Target: a type II toxin-antitoxin system YafQ family toxin from Actinomycetota, possibly a single domain of it: MLLPEYTPAFARDIKKLQKKRVNLEHLKSVTELILENSPDSMEELRRRHRMHTLKGNWAGAKECHVANAGDWLLIWRTSKTHAYFLRTGTHDDLF

Starting binder, a nanobody (VHH), numbered sequentially along the chain: EVQLVESGGGLVQAGGSLRLFCAASGFTLSDYMIAWLRQAPGKRREWVALIQSSGSTGYADSVKDRFTISRDNAKNTVSLQMNSLKPEDTAIYFCARYKDFFIDLWGQGTQVTVSS

Structure prediction before any mutation:
């Protein structure tokens, strides 16, 4: 299991969602899968959340869809020991 | 009304063991991610161990295989079993609750001192 780093940018995105009264339960579930970092959790991220690796300015970072429907993305990077949660929000907010 | 209270700290010789307890009141611990953090004098507070609401656990590399976090849902407590203690484990140990990706509740802390 990885150690979480909730970056300042991620924290600002979370506060924005809280002000909009967005239910964060799906995001919590996805971040828990990322922290688990097991073969089963990674397969669920690929299958249910369309996890993929970004390129360009985000090279080395991963992206997934927080919920099956809607435009809700999560961007993170991992090391051997940590998951760095970078951004979350709509496609337009992040790109 | 909601609080976390740590106990079980003390003075121990290197190589010894301690068990810390974190008791919650006013809420159900198993609904949240709970972490143990520590702060040595002059150092920043650092992450030690966590337990997710699912029961999955994680550890900092410096304590992996020596410390064990566990939860007792019936007693509404989280504990940290600390084995093979080293002088560098000397710190104030805090339990903390994560709510929506932020720590919103801290215990007062319990001192652990490991003498050589």
């Amino acid at each position: 299991m990885l150690l979480p780093e909730y970056t300042p940018a991620f924290a600002r995105d979370i506060k924005k969602l809280q002000k909009k009264r967005v239910n964060l339960e799906h995001l919590k579930s996805v971040t828990e899968l990322i922290l688990e970092n097991s073969p089963d959790s990674m397969e669920e991220l690929r299958r249910r959340h369309r996890m993929h690796t970004l390129k360009g300015n985000w090279a080395g970072a991963k992206e997934c869809h927080v919920a099956n429907a809607g435009d809700w993305l999560l961007i993170w990077r991992t090391s051997k020991t940590h998951a760095y949660f970078l951004r979350t929000g709509t496609h337009d907010d992040l790109f | 009304e909601v609080q976390l209270v740590e106990s079980g700290g003390g003075l121990v010789q290197a190589g010894g063991s301690l068990r810390l307890f974190c008791a919650a009141s006013g809420f159900t611990l198993s609904d949240y991610m709970i972490a143990w953090l520590r702060q040595a004098p002059g150092k920043r507070r650092e992450w030690v161990a966590l337990i997710q609401s699912s029961g999955s656990t994680g550890y900092a590399d410096s304590v992996k295989d020596r410390f064990t976090i566990s939860r007792d849902n019936a007693k509404n407590t989280v504990s940290l079993q600390m084995n093979s203690l080293k002088p560098e484990d000397t710190a104030i140990y805090f339990c903390a609750r994560y709510k929506d990706f932020f720590i919103d509740l801290w215990g007062q802390g319990t001192q652990v001192t490991v003498s050589s």

Every structure and outcome here is a computer's prediction of the interface, and none comes from a laboratory measurement.

## Round 1

Up, down or flat: predicted binding after Ser53Thr?

Result: Flat. Binder Ser53, in CDR2, only grazes Glu32 on a target helix, and threonine does the same. It keeps the hydroxyl and adds a methyl group that finds little to do here. The starting design remains the incumbent, the best so far.

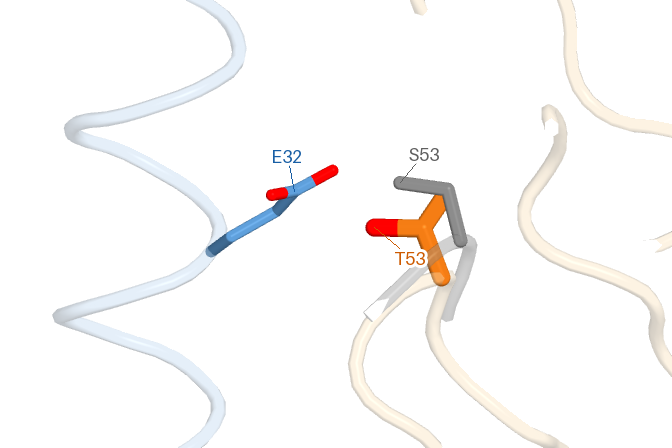
Ser53Thr beside target Glu32, with the old side chain gray, the new one orange and target residues blue. In every panel, a dashed line is a polar contact in that particular model; a bond that most other predictions lack is treated as absent in the text.

## Round 2

Does Asp100Tyr+Phe102His reduce predicted binding?

Result: No, it increases it. In CDR3, Asp100 rests against target Leu24, while the longer tyrosine also reaches Glu25 and Lys28 and hydrogen-bonds to Glu25. Phe102 lies against target Ala11, Ile14 and Lys15, but histidine makes no lasting contact, so that patch appears dispensable. Either mutation could be behind the gain, and both pass into the new incumbent.

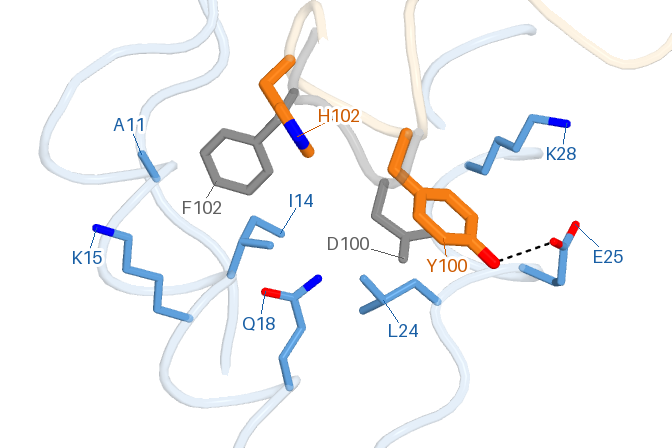
Asp100Tyr+Phe102His with target Ala11, Ile14, Lys15, Leu24, Glu25 and Lys28.

## Round 3

Is the Tyr59Ala+Phe101Leu version predicted to bind better than the incumbent?

Result: No, it is a poorer binder. Phe101 in CDR3 sits among target Tyr6, Phe10, Ile14, Leu27, Lys28 and Thr31, a largely hydrophobic pocket. Leucine keeps only Phe10 and Thr31 and picks up target Phe85, while binder Tyr100 loses its bond to Glu25. In CDR2, Ala59 gives up just a faint touch on target Leu3, so poorer filling of the pocket is the likelier cause. The incumbent stays.

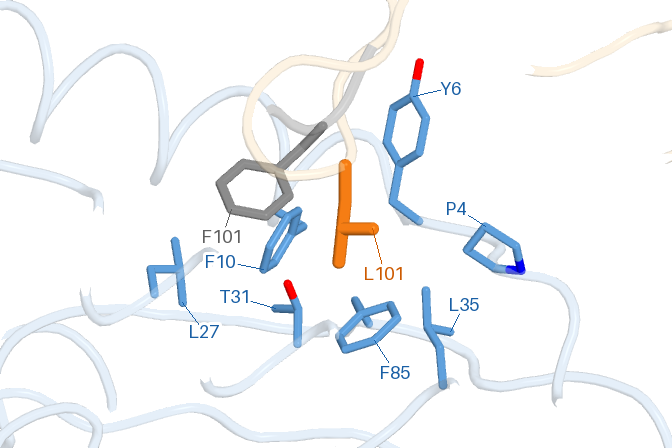
Phe101Leu among target Pro4, Tyr6, Phe10, Leu27, Thr31, Leu35 and Phe85.

## Round 4

Should Ser56Asn+Tyr98Leu be avoided?

Result: Yes, predicted binding drops. Ser56 in CDR2 hydrogen-bonds to target Glu36, whereas asparagine merely brushes Glu36 and Met1. Tyr98 in CDR3 lies against target Tyr6, which leucine hardly reaches. Framework Trp47 gains a hydrogen bond to the backbone of target Pro4, but this apparently cannot make up for weakening both sites. Neither mutation is kept.

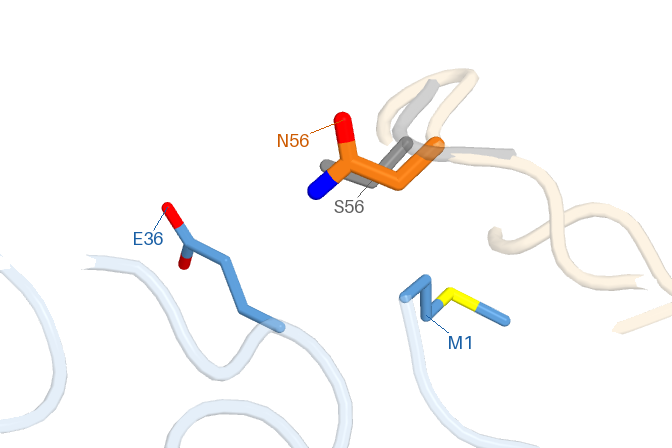
Ser56Asn beside target Met1 and Glu36.

## Round 5

Which way does predicted binding move with Tyr59Trp+Tyr100Trp?

Result: Nowhere; it stays about level. Trp59 skims target Leu3 just as tyrosine does. Trp100 covers the same target residues as Tyr100, namely Leu24, Glu25 and Lys28, without the hydrogen bond to Glu25. That bond may be worth little, or the larger ring may compensate. The incumbent keeps both tyrosines.

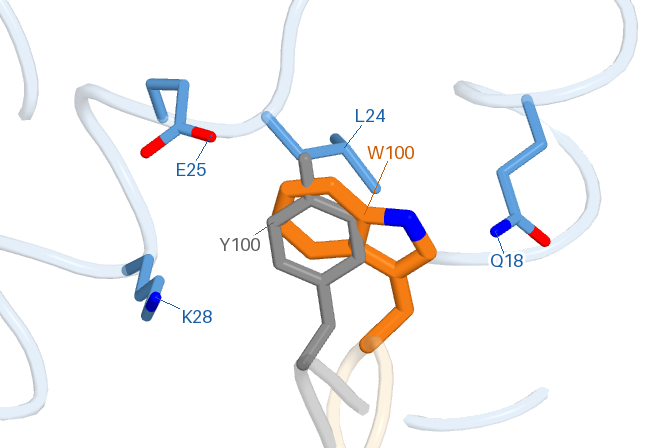
Tyr100Trp with target Gln18, Leu24, Glu25 and Lys28.

## Round 6

Predicted binding after Gln52Phe+Tyr100Ile: up, down or flat?

Result: Down, by a wide margin. In the incumbent, Gln52 of CDR2 fits against target Met1, Glu32 and Leu35, and Tyr100 against Leu24, Glu25 and Lys28. The mutant cannot be placed reliably on the target, so there are no new contacts to read. A rigid ring may be too bulky at position 52, though Ile100 could share the blame. Both are discarded.

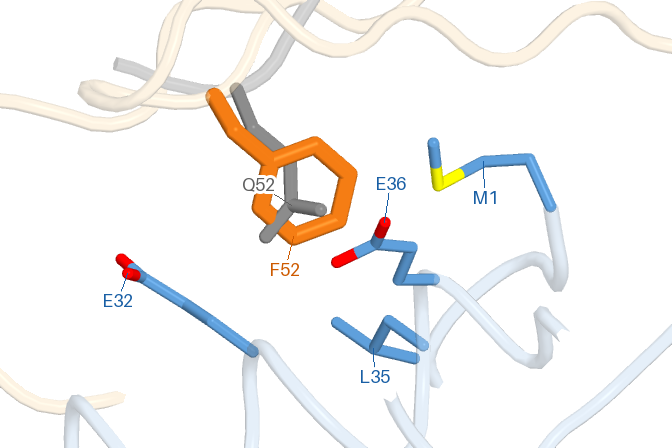
Gln52Phe with target Met1, Glu32, Leu35 and Glu36.

## Round 7

Does Tyr59Lys+Phe101Glu weaken binding in the model?

Result: Yes, sharply. Again the prediction settles on no dependable complex. Tyr59 has only its slight contact with target Leu3 to lose, but Phe101 occupies the pocket lined by target Phe10, Ile14 and Leu27. Burying a carboxylate there would mean stripping away its water with little in return, which makes Glu101 the main suspect. The incumbent is unchanged.

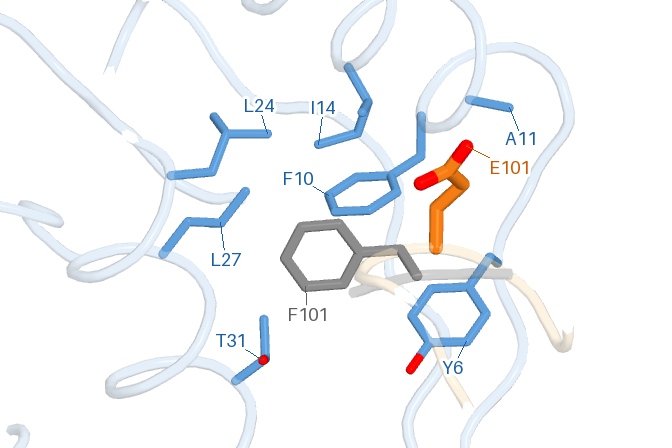
Phe101Glu among target Tyr6, Phe10, Ala11, Ile14, Leu24, Leu27 and Thr31.

## Round 8

Is the Gln52Ile version expected to outperform the incumbent?

Result: Yes, it is the better binder in the model. Isoleucine keeps glutamine's contacts with target Met1 and Glu32 and lets go of Leu35. Nearby, Met33 in CDR1 settles against target Pro4 and Tyr6, and the backbone of binder Ser53 gains a hydrogen bond to Glu32. A compact hydrophobic side chain plausibly suits Met1 and the carbon stem of Glu32, helping the loop to seat. This lone mutation earns the credit and joins the incumbent.

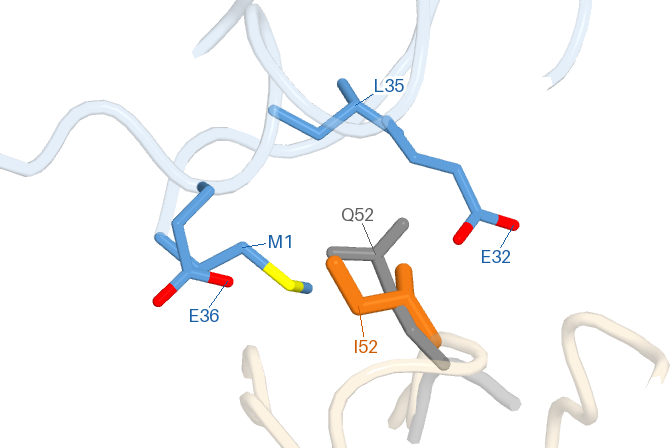
Gln52Ile with target Met1, Glu32, Leu35 and Glu36.

## Round 9

Is Ser56Asp+Tyr100Ser a pair to avoid?

Result: Yes, predicted binding falls steeply. Ser56 touches target Met1 and hydrogen-bonds to Glu36, while aspartate puts a negative charge beside that glutamate. The bonds from the binder's Ser53 backbone to Glu32 and from Ser54 to Glu36 also disappear. Ser100 trades tyrosine's contacts for a hydrogen bond to target Gln18, and binder Phe101 now reaches Leu24. Repulsion unsettling CDR2 is a likely explanation, though it is not isolated. The incumbent holds.

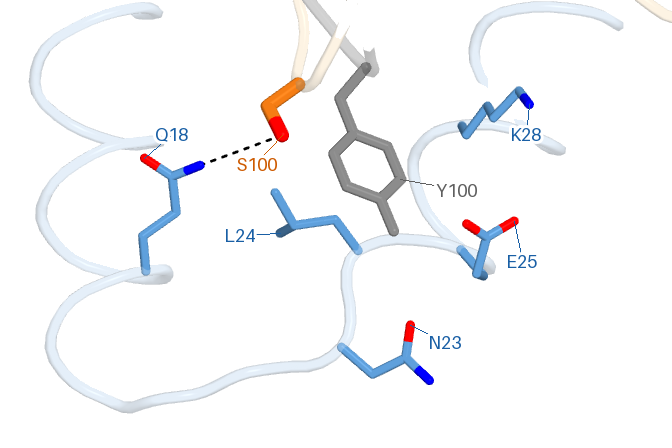
Tyr100Ser with target Gln18, Asn23, Leu24, Glu25 and Lys28.

## Round 10

In which direction does computed binding move with Ser56Ile+Gly58Phe?

Result: Downward, and a long way. Ile56 touches target Met1 and Glu36 but has no hydroxyl to bond with the glutamate. Gly58, also in CDR2, scarcely meets the target, whereas phenylalanine presses on Met1, Leu2 and Leu35. Meanwhile binder Leu50 and Ile52 lose Met1, and the Ser53 backbone loses its bond to Glu32. The added bulk seems to displace existing contacts. Neither mutation goes forward.

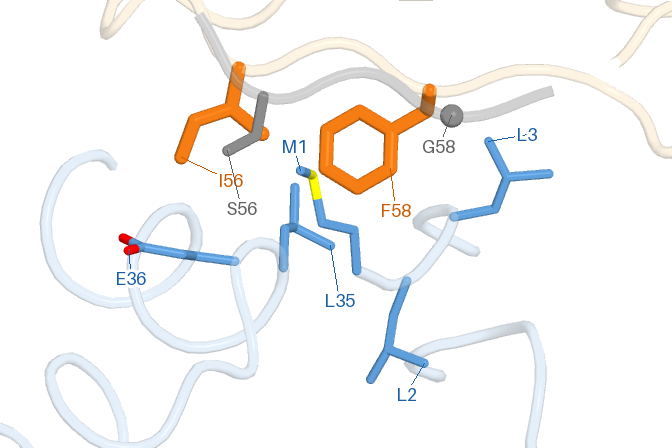
Ser56Ile+Gly58Phe with target Met1, Leu2, Leu3, Leu35 and Glu36.

## Round 11

Up, down or flat: modelled binding after Met33Arg+Ile52Gln?

Result: Far down. Arg33 replaces methionine's packing on target Pro4 and Tyr6 with a hydrogen bond to Tyr6, and Gln52 holds Met1 but not Glu32. Binder Ser53 loses its bonds to Glu32, and the backbone of binder Asp31 loses its bond to Lys28, although Trp47 gains contact with Pro4. Restoring glutamine undoes the gain of round 8, and a long charged residue at position 33 probably adds to the damage. The incumbent stays.

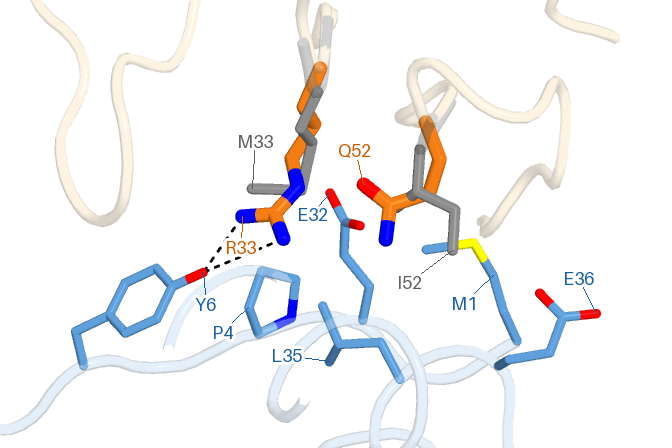
Met33Arg+Ile52Gln with target Met1, Pro4, Tyr6, Glu32, Leu35 and Glu36.

## Round 12

Does Ser56Asp+Tyr98Met lower predicted binding?

Result: Yes, greatly. Asp56 again puts a like charge next to target Glu36 in place of a hydrogen bond, while Met98 preserves tyrosine's contact with target Tyr6. The binder appears to shift: Trp47, Leu50 and Asp61 gain contacts with target Pro4, Leu3 and Thr81 respectively, as Met33 leaves Pro4 and Tyr6 and the Ser53 backbone releases Glu32. A large drop with Asp56 alongside a different partner strengthens the case for repulsion. Both mutations are dropped.

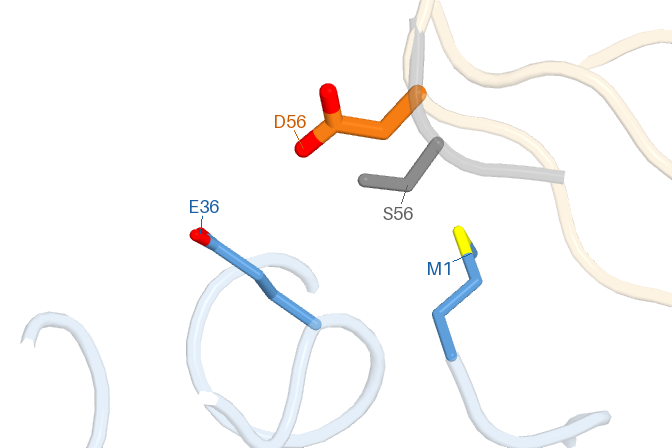
Ser56Asp beside target Met1 and Glu36.

## Round 13

Would the Leu50Trp+Ser56His version be expected to beat the incumbent?

Result: No, it is predicted to bind less well. Leu50 in CDR2 rests on target Met1 and Pro4. Tryptophan covers Met1, Leu2 and Leu3 and hydrogen-bonds to the Leu2 backbone, but leaves Pro4. His56 keeps a bond to target Glu36 and gives up Met1. Binder Met33 loses Tyr6 and Ser54 loses its bond to Glu36, suggesting that the larger rings disturb their neighbors. The incumbent remains.

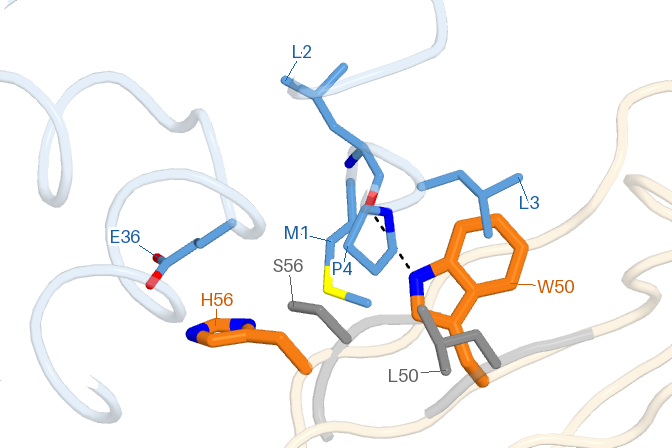
Leu50Trp+Ser56His with target Met1, Leu2, Leu3, Pro4 and Glu36.

## Round 14

Should Ile52Leu+Thr57Tyr be ruled out?

Result: Not necessarily; the prediction is about neutral. Leu52 keeps isoleucine's contacts with target Met1 and Glu32 and extends to Leu35 and Glu36. At position 57 in CDR2, tyrosine grazes Met1 as threonine does. Binder Met33, Ser54 and Ser56 gain contacts along the target helix, while Met33 and Leu50 lose contacts on the strand bearing Pro4 and Tyr6. The exchange seems to balance, and the incumbent is retained.

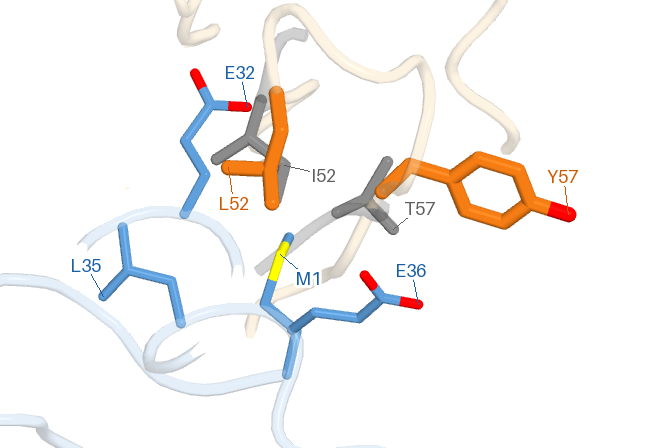
Ile52Leu+Thr57Tyr with target Met1, Glu32, Leu35 and Glu36.

## Round 15

Which way does expected binding go with Tyr98Ser?

Result: Steeply downward. Tyr98 lies against target Tyr6, and the short serine has no stable contact with the target. Binder Met33 also loses Tyr6, Trp47 loses Leu3 as Leu50 picks it up, and the Ser53 backbone bond to Glu32 breaks. As the only mutation, it shows how much this position matters in the model; the ring probably braces the surrounding interface. Tyr98 stays.

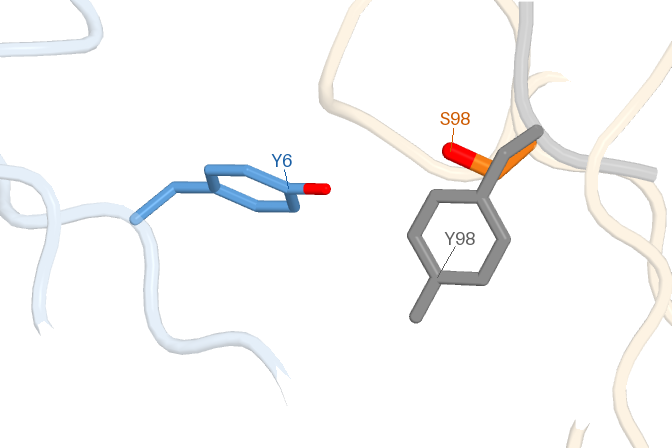
Tyr98Ser beside target Tyr6.

## Round 16

Predicted binding after Ser53Thr+Tyr100Asp: up, down or flat?

Result: Up. Thr53 keeps serine's backbone and side-chain hydrogen bonds to target Glu32 and now packs against it too. Asp100 exchanges tyrosine's contacts with target Leu24, Glu25 and Lys28 for a hydrogen bond to Gln18. Binder Met33 moves from Pro4 and Tyr6 to Glu32 and Leu35, and Leu50 gains Leu3.

Threonine is neutral in round 1, but with Ile52 present the loop lies closer to Glu32, where a methyl group may count. The return of aspartate also hints that His102 contributes to the gain in round 2. Neither idea is tested alone, and both mutations enter the incumbent.

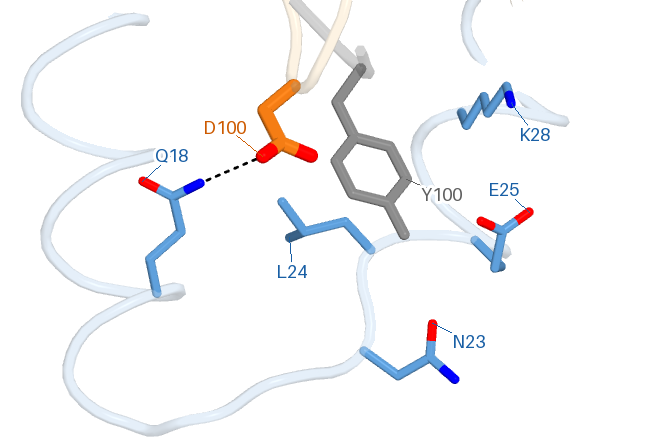
Tyr100Asp with target Gln18, Asn23, Leu24, Glu25 and Lys28.

## Round 17

Does Leu50Met+Ile52Val reduce computed binding?

Result: Yes, it reduces it. Met50 touches target Met1, Leu3 and Pro4 as leucine does, and Val52 touches Met1 and Glu32 as isoleucine does. Binder Met33 loses Glu32, and Asp100 gains Leu24. Such similar contacts do not explain the drop, although a smaller valine and a more flexible methionine might fit less snugly. The incumbent is kept.

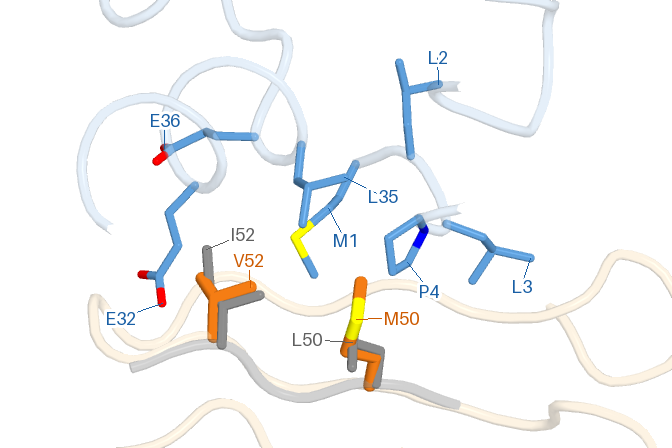
Leu50Met+Ile52Val with target Met1, Leu2, Leu3, Pro4, Glu32, Leu35 and Glu36.

## Round 18

Is the Met33Lys+Ile52Trp version predicted to be a better binder than the incumbent?

Result: No, it is a far poorer one. Met33 lies against target Glu32 and Leu35, and Ile52 against Met1 and Glu32, but the mutant yields no trustworthy arrangement on the target. The outcome echoes those with a charge at position 33 or a ring at position 52 in earlier rounds, though the two effects cannot be separated. Neither mutation is adopted.

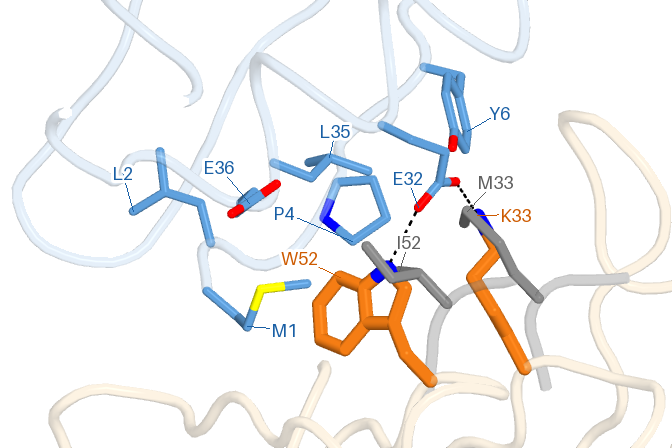
Met33Lys+Ile52Trp with target Met1, Leu2, Pro4, Tyr6, Glu32, Leu35 and Glu36.

## What does this target want from a binder?

The best design is the incumbent from round 16. It carries Gln52Ile+Ser53Thr+Phe102His, with position 100 back at its original aspartate, and is predicted to bind far better than the start, through a confidently modelled interface.

Final sequence: EVQLVESGGGLVQAGGSLRLFCAASGFTLSDYMIAWLRQAPGKRREWVALIITSGSTGYADSVKDRFTISRDNAKNTVSLQMNSLKPEDTAIYFCARYKDFHIDLWGQGTQVTVSS

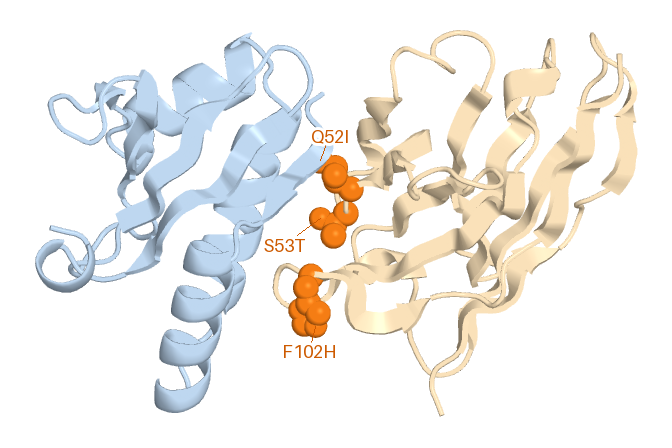
The final complex, with the target pale blue, the binder pale orange and side chains that differ from the start as orange spheres.

In CDR3, the predictions favor aromatic residues at two positions: Phe101 in the pocket formed by target Tyr6, Phe10, Ile14, Leu24, Leu27, Lys28 and Thr31, and Tyr98 against Tyr6. Position 100 is more permissive, accepting a large ring or an aspartate that bonds to target Gln18. Position 102 needs no steady contact.

In CDR2, they favor a medium-sized branched hydrophobe at position 52, isoleucine or perhaps leucine, against target Met1 and Glu32. Small hydroxyl-bearing residues suit the target's glutamates, with Thr53 bonding to Glu32 and Ser56 to Glu36. Around them, binder Trp47 and Leu50 cover target Leu3 and Pro4, Met33 meets Glu32 and Leu35, and the Asp31 backbone bonds to Lys28.

The predictions argue most directly against shrinking Tyr98 to serine. From paired mutations, and so less certainly, they also disfavor a negative charge at position 56, a smaller or charged residue at 101, a positive charge at 33, and bulky rings at 50, 52 or 58, where added contacts can come at the expense of those already in place.